# Fitting a helical minibinder to a DUF4829 surface

The target, a DUF4829 domain-containing protein from an unclassified Clostridium, poses a problem of mixed chemistry. Its strands display aromatic and aliphatic side chains, which are favorable to bury, beside lysines and arginines, which are costly to strip of water. A binder has to accommodate both.

Target sequence: MKKLISILISIFLLGNVIYYKHNINMCKDMNYAVNRFFTEGIFNKYKLYKIDSKNVYFSNGEISFLKISGISYNSPYREVTYRVLVKKDSKGIWKIERVYEDNAFEK

Starting 64-residue binder: MSEAAELLDELLDNYPDEAMDRIMTAAAKLAKGPDGDGPSESEKNKLFLRILREVREELEKKKQ

This is the structural model for those sequences.
Amino acid sequence: MKKLISILISIFLLGNVIYYKHNINMCKDMNYAVNRFFTEGIFNKYKLYKIDSKNVYFSNGEISFLKISGISYNSPYREVTYRVLVKKDSKGIWKIERVYEDNAFEK
Amino acid sequence: MSEAAELLDELLDNYPDEAMDRIMTAAAKLAKGPDGDGPSESEKNKLFLRILREVREELEKKKQ
């Protein structure tokens, strides 16, 4: 019985490590990293039902600026546009660094 | 790490609200070209670095 429990715990831990590494490797693709950031998470204040548009207006291979639009999961539940800064780390993994609502700097 | 990435980090750390808007506005002008006549990737990098330096000078002058 104790050996079976230890085996199950080991499989669970190994499965979590494999899942984690798979998700990190997928974030070597900027589109995947951006899509995941805006569509996943229970407590994601930027969460969208889906991405309606994604426009990369600058990229130099390390830094990218995007506009991301979609209908927000958060009140008032309408179309929002974010301006997004993504940066690639030294391992080639894209990460969202800054997120601004499109109208944040109009005033 | 490239010079542009380091300078961008410096500007965002020192001027978090003002630098981002200036940088994104200027970067949007670099991407202008619905007919596909925009600058090459290498030229974009040079122009972007120039923009970051100009924004840094502008913001530091204003702080003085």

All structures and outcomes here were computed rather than measured, so the effects on binding may be mistaken. Every substitution was made in the binder, and each variant was built on and compared with the current lead, initially the starting design.

## Variant 1

Asp13Asn with Phe48Met was predicted to leave binding about unchanged. In helix 1, the neutral Asn13 gave up a salt bridge to target Arg98. In helix 3, Met48 kept the phenylalanine's contacts with target Phe58 and Phe65 and added Ile63. A loss and a gain may have cancelled, or both may have been minor.

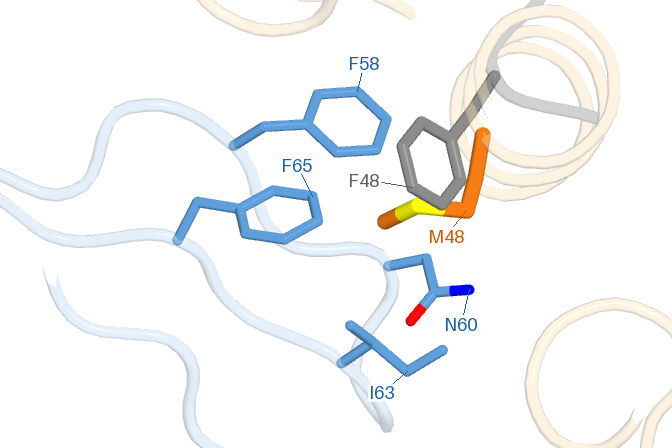
Phe48Met near target Phe58, Ile63 and Phe65, with the old side chain gray, the new one orange and target residues blue. The close-ups each come from a single predicted structure, whose polar contacts are dashed; the text follows the consensus of the predictions, so the two can differ.

## Variant 2

Ala5Asp with Phe48Leu was predicted to boost binding, and both were carried forward. Ala5 in helix 1 had only grazed the target, whereas aspartate formed a salt bridge with target Lys87. Leu48 still lay against target Phe58 and Phe65, so that contact did not require a ring. The new charge pair was a plausible source of the gain, although neither substitution was tested alone.

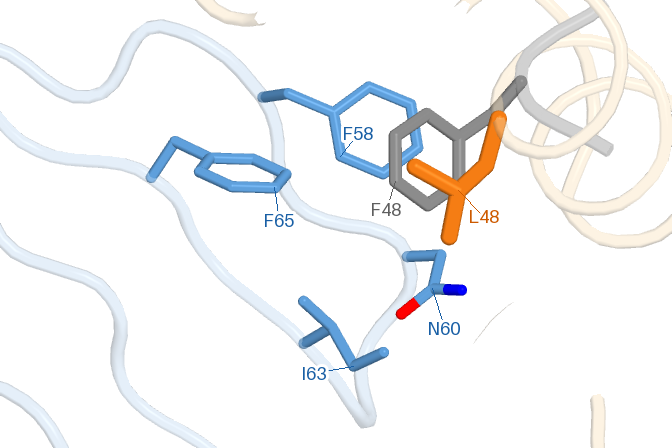
Phe48Leu beside target Phe58, Ile63 and Phe65.

## Variant 3

The combination of Leu8Tyr, Leu12Trp and Ala27Asp was computed to be strongly unfavorable. No reliable binding pose emerged. In the current lead, Leu8 of helix 1 rested on target Ile63, Phe65 and Leu85, and Leu12 on target Arg98 and Tyr100. Larger rings may have crowded these sites, while Asp27 in helix 2 may have brought a charge too near target Tyr57 and Phe58.

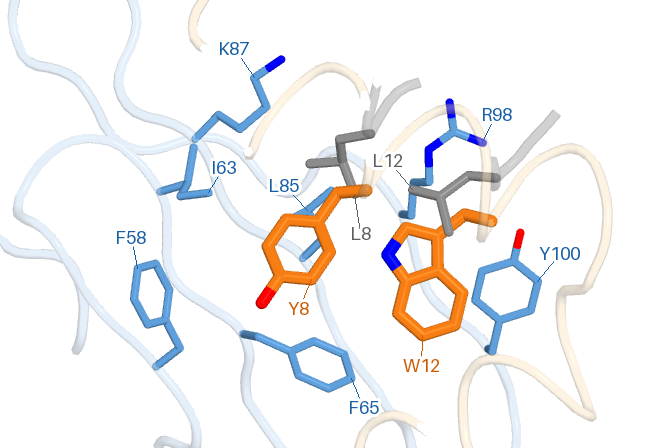
Leu8Tyr and Leu12Trp near target Ile63, Phe65, Leu85, Arg98 and Tyr100.

## Variant 4

Little change in binding was predicted for Lys32Asn with Lys44Leu. Position 32 in helix 2 made no lasting contact either way. Leu44 in helix 3 stayed against target Phe58 and Asn60 but lost the lysine's hydrogen bond to the backbone of target Ser59, suggesting that this bond was dispensable.

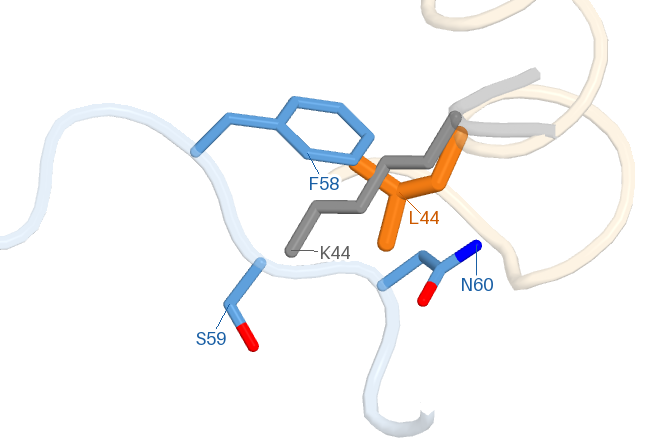
Lys44Leu beside target Phe58, Ser59 and Asn60.

## Variant 5

Together, Met1Phe, Leu8Asn and Met24Phe were predicted to impair binding severely. The complex could not be modelled with confidence. The terminal Met1 had hardly touched the target, making the other changes likelier causes. Asn8 offered a polar amide to a hydrophobic patch, and a rigid ring replaced the flexible Met24 of helix 2, which had fitted among target Tyr57, Phe65, Leu66, Lys67 and Arg83.

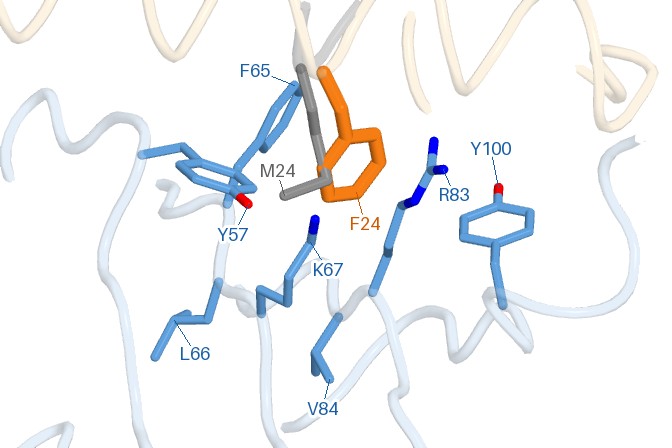
Met24Phe among target Tyr57, Phe65, Leu66, Lys67 and Arg83.

## Variant 6

Met1Ser with Asp17Ala was predicted to improve binding, and this variant became the current lead. Ser1 made no stable contact. Ala17 in helix 2 brushed target Arg83 and Tyr100, where aspartate had found no steady partner, and binder Pro16 settled against that tyrosine. Removing an unpaired carboxylate may have eased the approach, but such light contacts did not fully explain the gain.

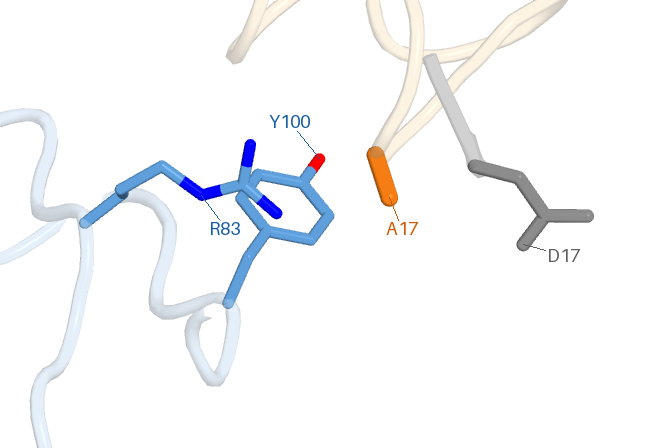
Asp17Ala near target Arg83 and Tyr100.

## Variant 7

Asp5Glu, Asp13Tyr and Lys44Phe were jointly predicted to diminish binding sharply. Their pose was uncertain. Glu5 lengthened the partner of target Lys87, Tyr13 removed a charge paired with target Arg98, and Phe44 could not donate the lysine's hydrogen bond. Variants 1 and 4 had tolerated losing the latter two interactions, so added bulk or the accumulated changes may have mattered more.

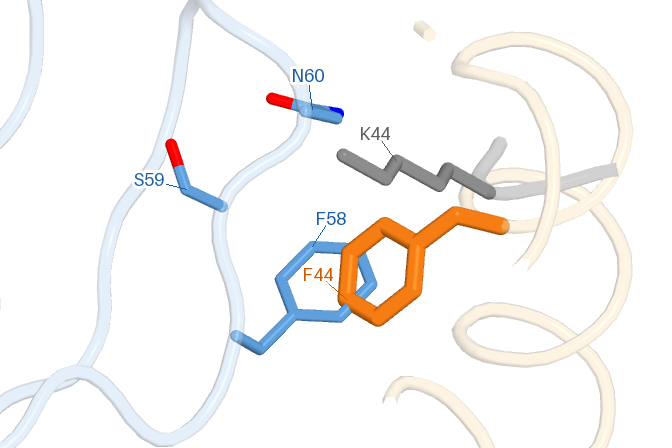
Lys44Phe overlaid on the current lead's pose, beside target Phe58, Ser59 and Asn60.

## Variant 8

Leu8Ile with Lys44Arg was computed to be roughly neutral. Isoleucine, which branches nearer the backbone, kept target Ile63 and Phe65 but no longer reached Leu85. Arginine, another long cation, reproduced the lysine's contacts, including the bond to target Ser59.

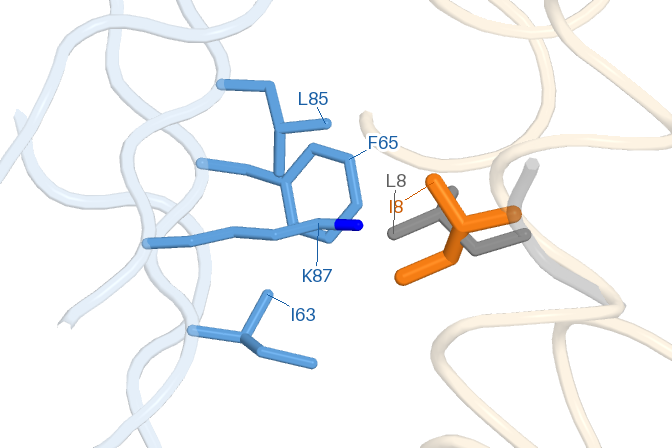
Leu8Ile near target Ile63, Phe65 and Leu85.

## Variant 9

Leu8Met, Leu12Ile and Leu48Glu proved highly unfavorable in the computation. No dependable pose was found. The first two reshaped the hydrophobic side of helix 1, where Leu12 had lain against target Arg98 and Tyr100. Glu48 put a carboxylate where leucine had covered target Phe58. The cost of burying that charge was a plausible cause, though not an isolated one.

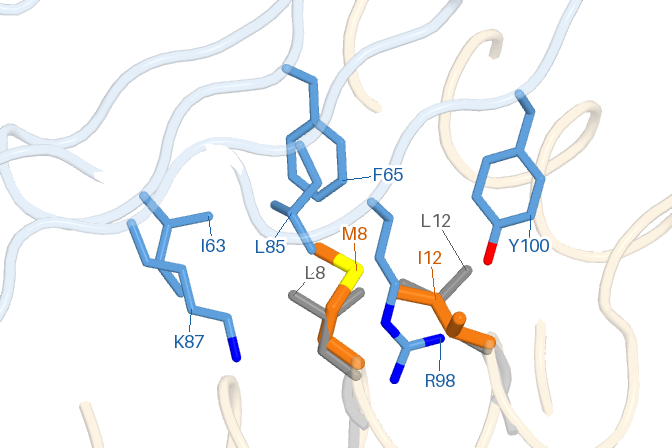
Leu8Met and Leu12Ile overlaid on the current lead's pose, near target Ile63, Phe65, Leu85, Arg98 and Tyr100.

## Variant 10

Ala28Gly with Glu41Asn made no appreciable difference to predicted binding. Removing the methyl group at position 28 in helix 2 loosened contact with target Tyr57. In helix 3, Glu41 had only skimmed target Asn60, whereas Asn41 lay against it and hydrogen-bonded to its backbone.

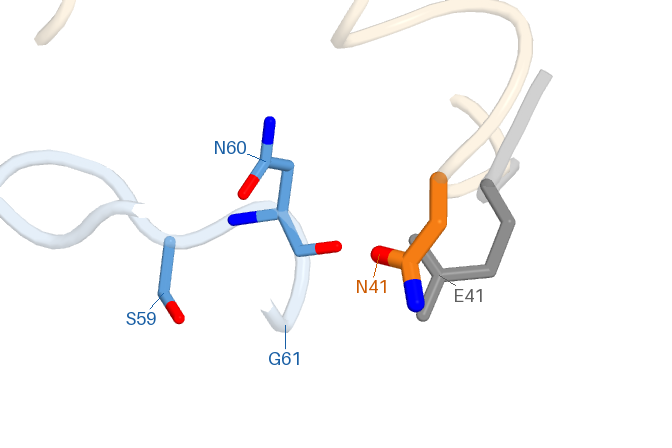
Glu41Asn beside target Ser59, Asn60 and Gly61.

## Variant 11

Pro16Gly, Glu41Asn and Asn45Thr were computed to be favorable, and all three entered the current lead. Asn41 again bonded to the backbone of target Asn60, and Thr45 in helix 3 preserved a hydrogen bond to that residue. Gly16, in the loop before helix 2, largely withdrew from target Tyr100, while binder Ala17 moved against it. Since Asn41 had brought no net gain in variant 10, the other substitutions or the combination probably contributed.

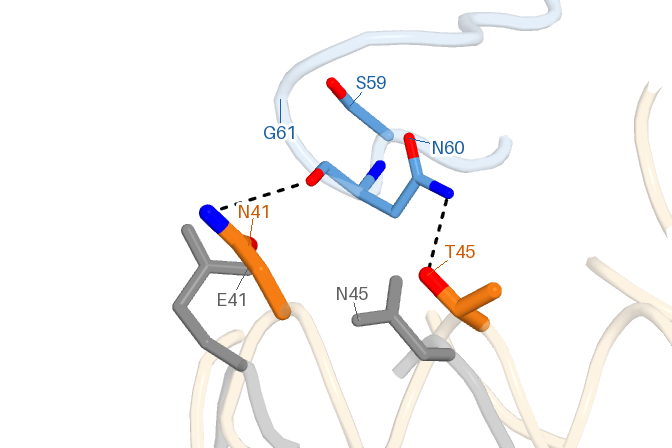
Glu41Asn and Asn45Thr beside target Ser59, Asn60 and Gly61.

## Variant 12

Repeated on the new lead, Leu8Ile with Lys44Arg left predicted binding much as it was. Ile8 again lost target Leu85, and Arg44 again matched the lysine's contacts. Binder Met20 also slipped off target Val84, at no evident cost.

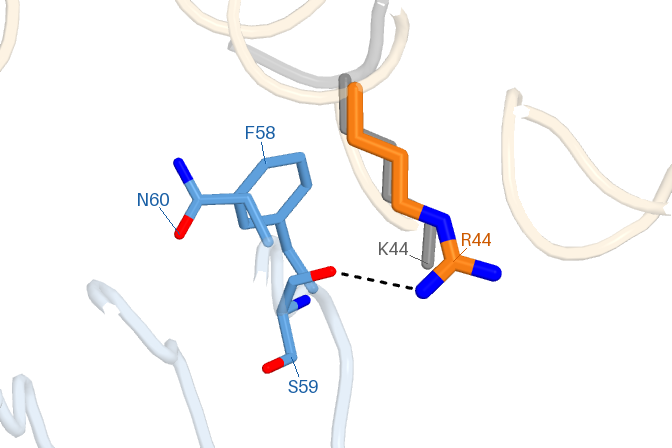
Lys44Arg beside target Phe58, Ser59 and Asn60.

## Variant 13

Asp5Asn with Leu48Val was predicted to impair binding. Asn5 gained contact with target Ile63 but reduced the salt bridge with Lys87 to a hydrogen bond. The shorter Val48 kept target Phe58 while losing Ile63 and Phe65. Either the missing charge or the reduced hydrophobic reach could have been responsible.

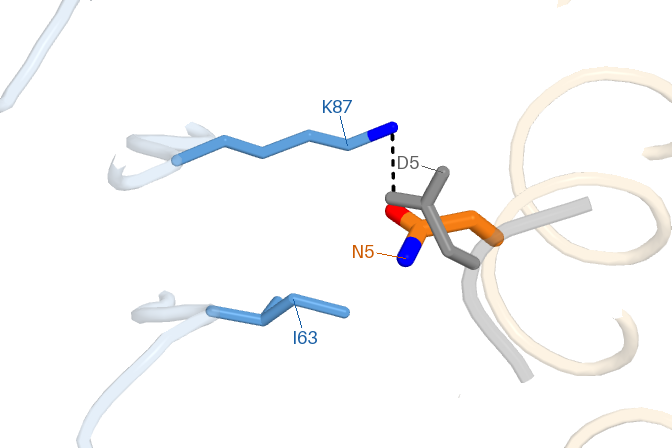
Asp5Asn near target Ile63 and Lys87.

## Variant 14

The predicted effect of Thr25Glu with Ala28Gly was negligible. Neither residue at position 25 in helix 2 engaged the target, so the new charge probably stayed in water. Gly28 again drew away from target Tyr57.

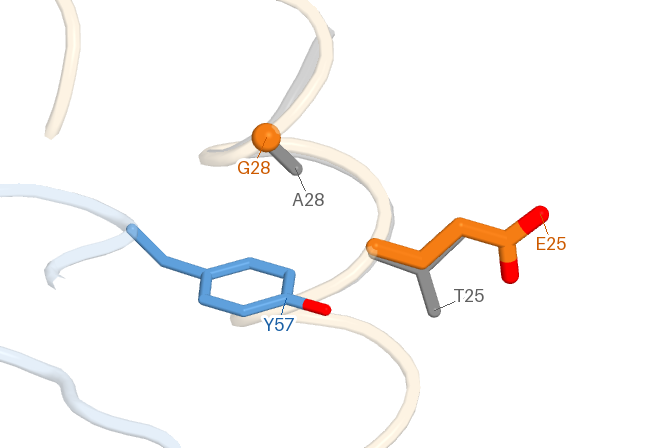
Thr25Glu and Ala28Gly, shown with target Tyr57.

## Variant 15

Ala28Gly with Lys44Arg was predicted neither to boost nor to diminish binding. Gly28 made only glancing contact with target Tyr57. Arg44 stayed against target Phe58 and Asn60 without bonding to Ser59, further evidence that this bond was optional.

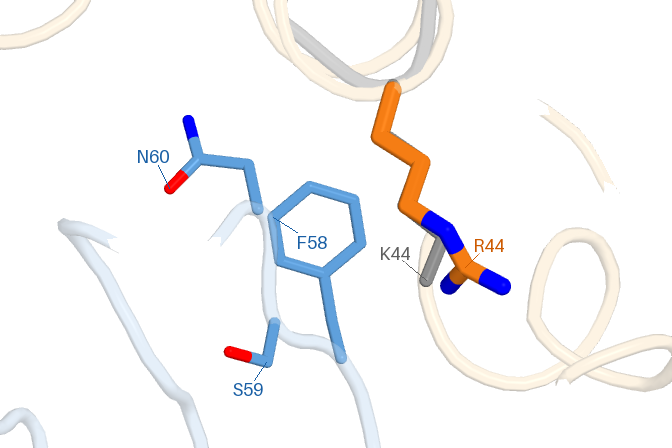
Lys44Arg near target Phe58, Ser59 and Asn60.

## Variant 16

With Asp21Val, Lys32Ile and Leu47Ile, computed binding remained about level. Val21 in helix 2 lost the salt bridge to target Arg83 but still lay against that residue and reached Phe105. Ile32 newly touched target Phe58, while position 47 in helix 3 stayed out of contact. Added hydrophobic contact may have offset the lost charge pair.

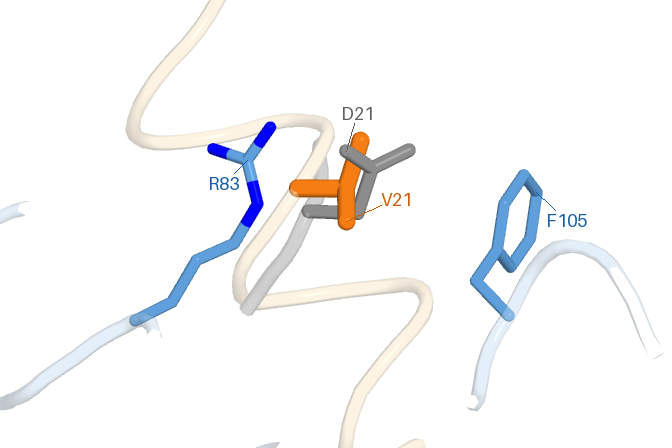
Asp21Val beside target Arg83 and Phe105.

## Variant 17

Ala27Ser with Lys44Arg had little effect on predicted binding. Ser27 kept the alanine's contact with target Phe58 and added Phe65, so a small, uncharged polar group apparently fitted there. Arg44 retained the lysine's interactions.

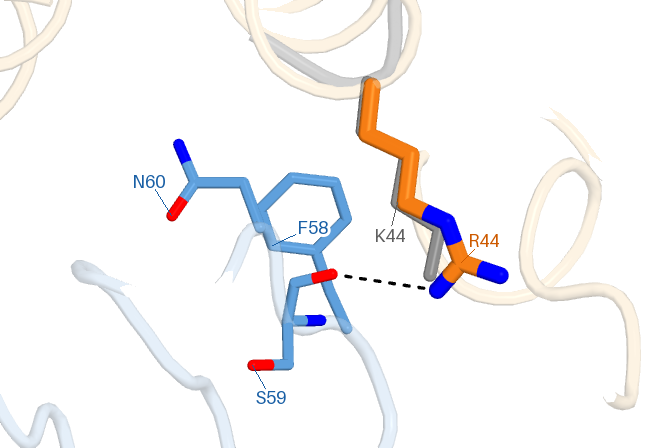
Lys44Arg with target Phe58, Ser59 and Asn60.

## Variant 18

Gly16Tyr with Met24Gln was predicted to diminish binding greatly. Tyr16 gained contact with target Tyr100, but binder Leu12 lost it, and binder Asp9 lost its salt bridge to target Arg98. Gln24 kept target Phe65 and Arg83 but gave up Tyr57 and Leu66. The amide may have suited this largely nonpolar site poorly, or the new ring may have displaced helix 1.

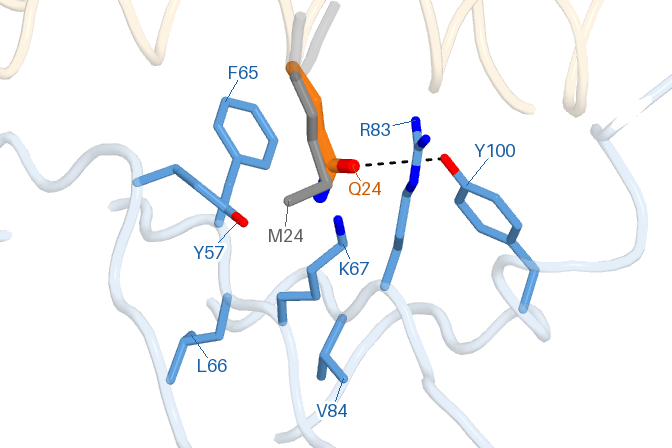
Met24Gln among target Tyr57, Phe65, Leu66 and Arg83.

## Variant 19

Combining Leu8Ile, Ala28Gly and Lys44Arg was computed to be essentially neutral. Ile8 lost target Leu85, Gly28 eased off target Tyr57, and Arg44 kept the lysine's contacts. Even together, these small losses appeared tolerable.

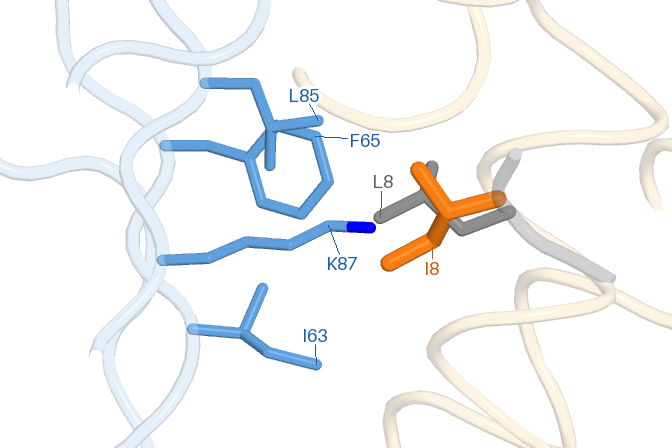
Leu8Ile beside target Ile63, Phe65 and Leu85.

## What the predictions favor

The best design overall was variant 11, carrying Met1Ser, Ala5Asp, Pro16Gly, Asp17Ala, Glu41Asn, Asn45Thr and Phe48Leu. It was predicted to bind far better than the starting design, with a confidently modelled interface.

Final sequence: SSEADELLDELLDNYGAEAMDRIMTAAAKLAKGPDGDGPSNSEKTKLLLRILREVREELEKKKQ

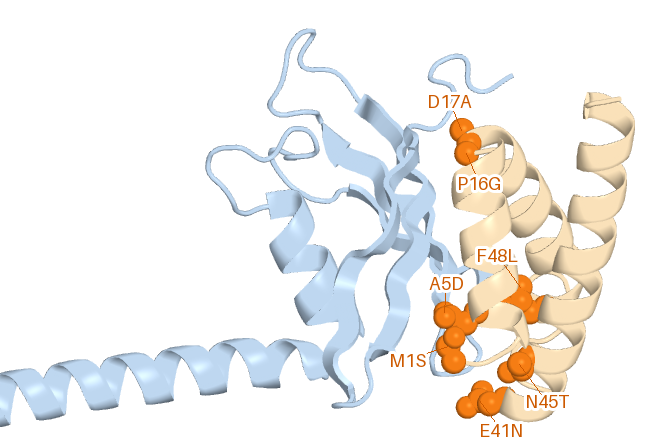
The final complex, with the target pale blue, the binder pale orange and side chains that differ from the start as orange spheres.

The predictions favored aliphatic and methionine side chains over the target's hydrophobic strands. Binder Leu8, Met20, Ile23, Met24 and Leu48 converged on target Phe65, while Leu12 lay against target Arg98 and Tyr100. Position 8 accepted isoleucine and position 48 methionine or phenylalanine, whereas positions 20 and 23 were never varied. Small residues fitted binder positions 17, 27 and 28, against the target's aromatic rings.

Around this core, the favored design paired binder Asp5, Asp9, Asp13 and Asp21 with target Lys87, Arg98 and Arg83, although the charges at 13 and 21 appeared replaceable. Binder Asn41 and Thr45 supplied hydrogen bonds to the target's Asn60 loop, and position 44 accepted lysine, arginine or leucine.

The predictions argued against large rings at binder positions 8, 12 and 24, polar amides at 8 and 24, carboxylates at 27 and 48, and shortening residue 48 while neutralizing Asp5. Each warning came from substitutions made in combination, so the individual culprits remained uncertain.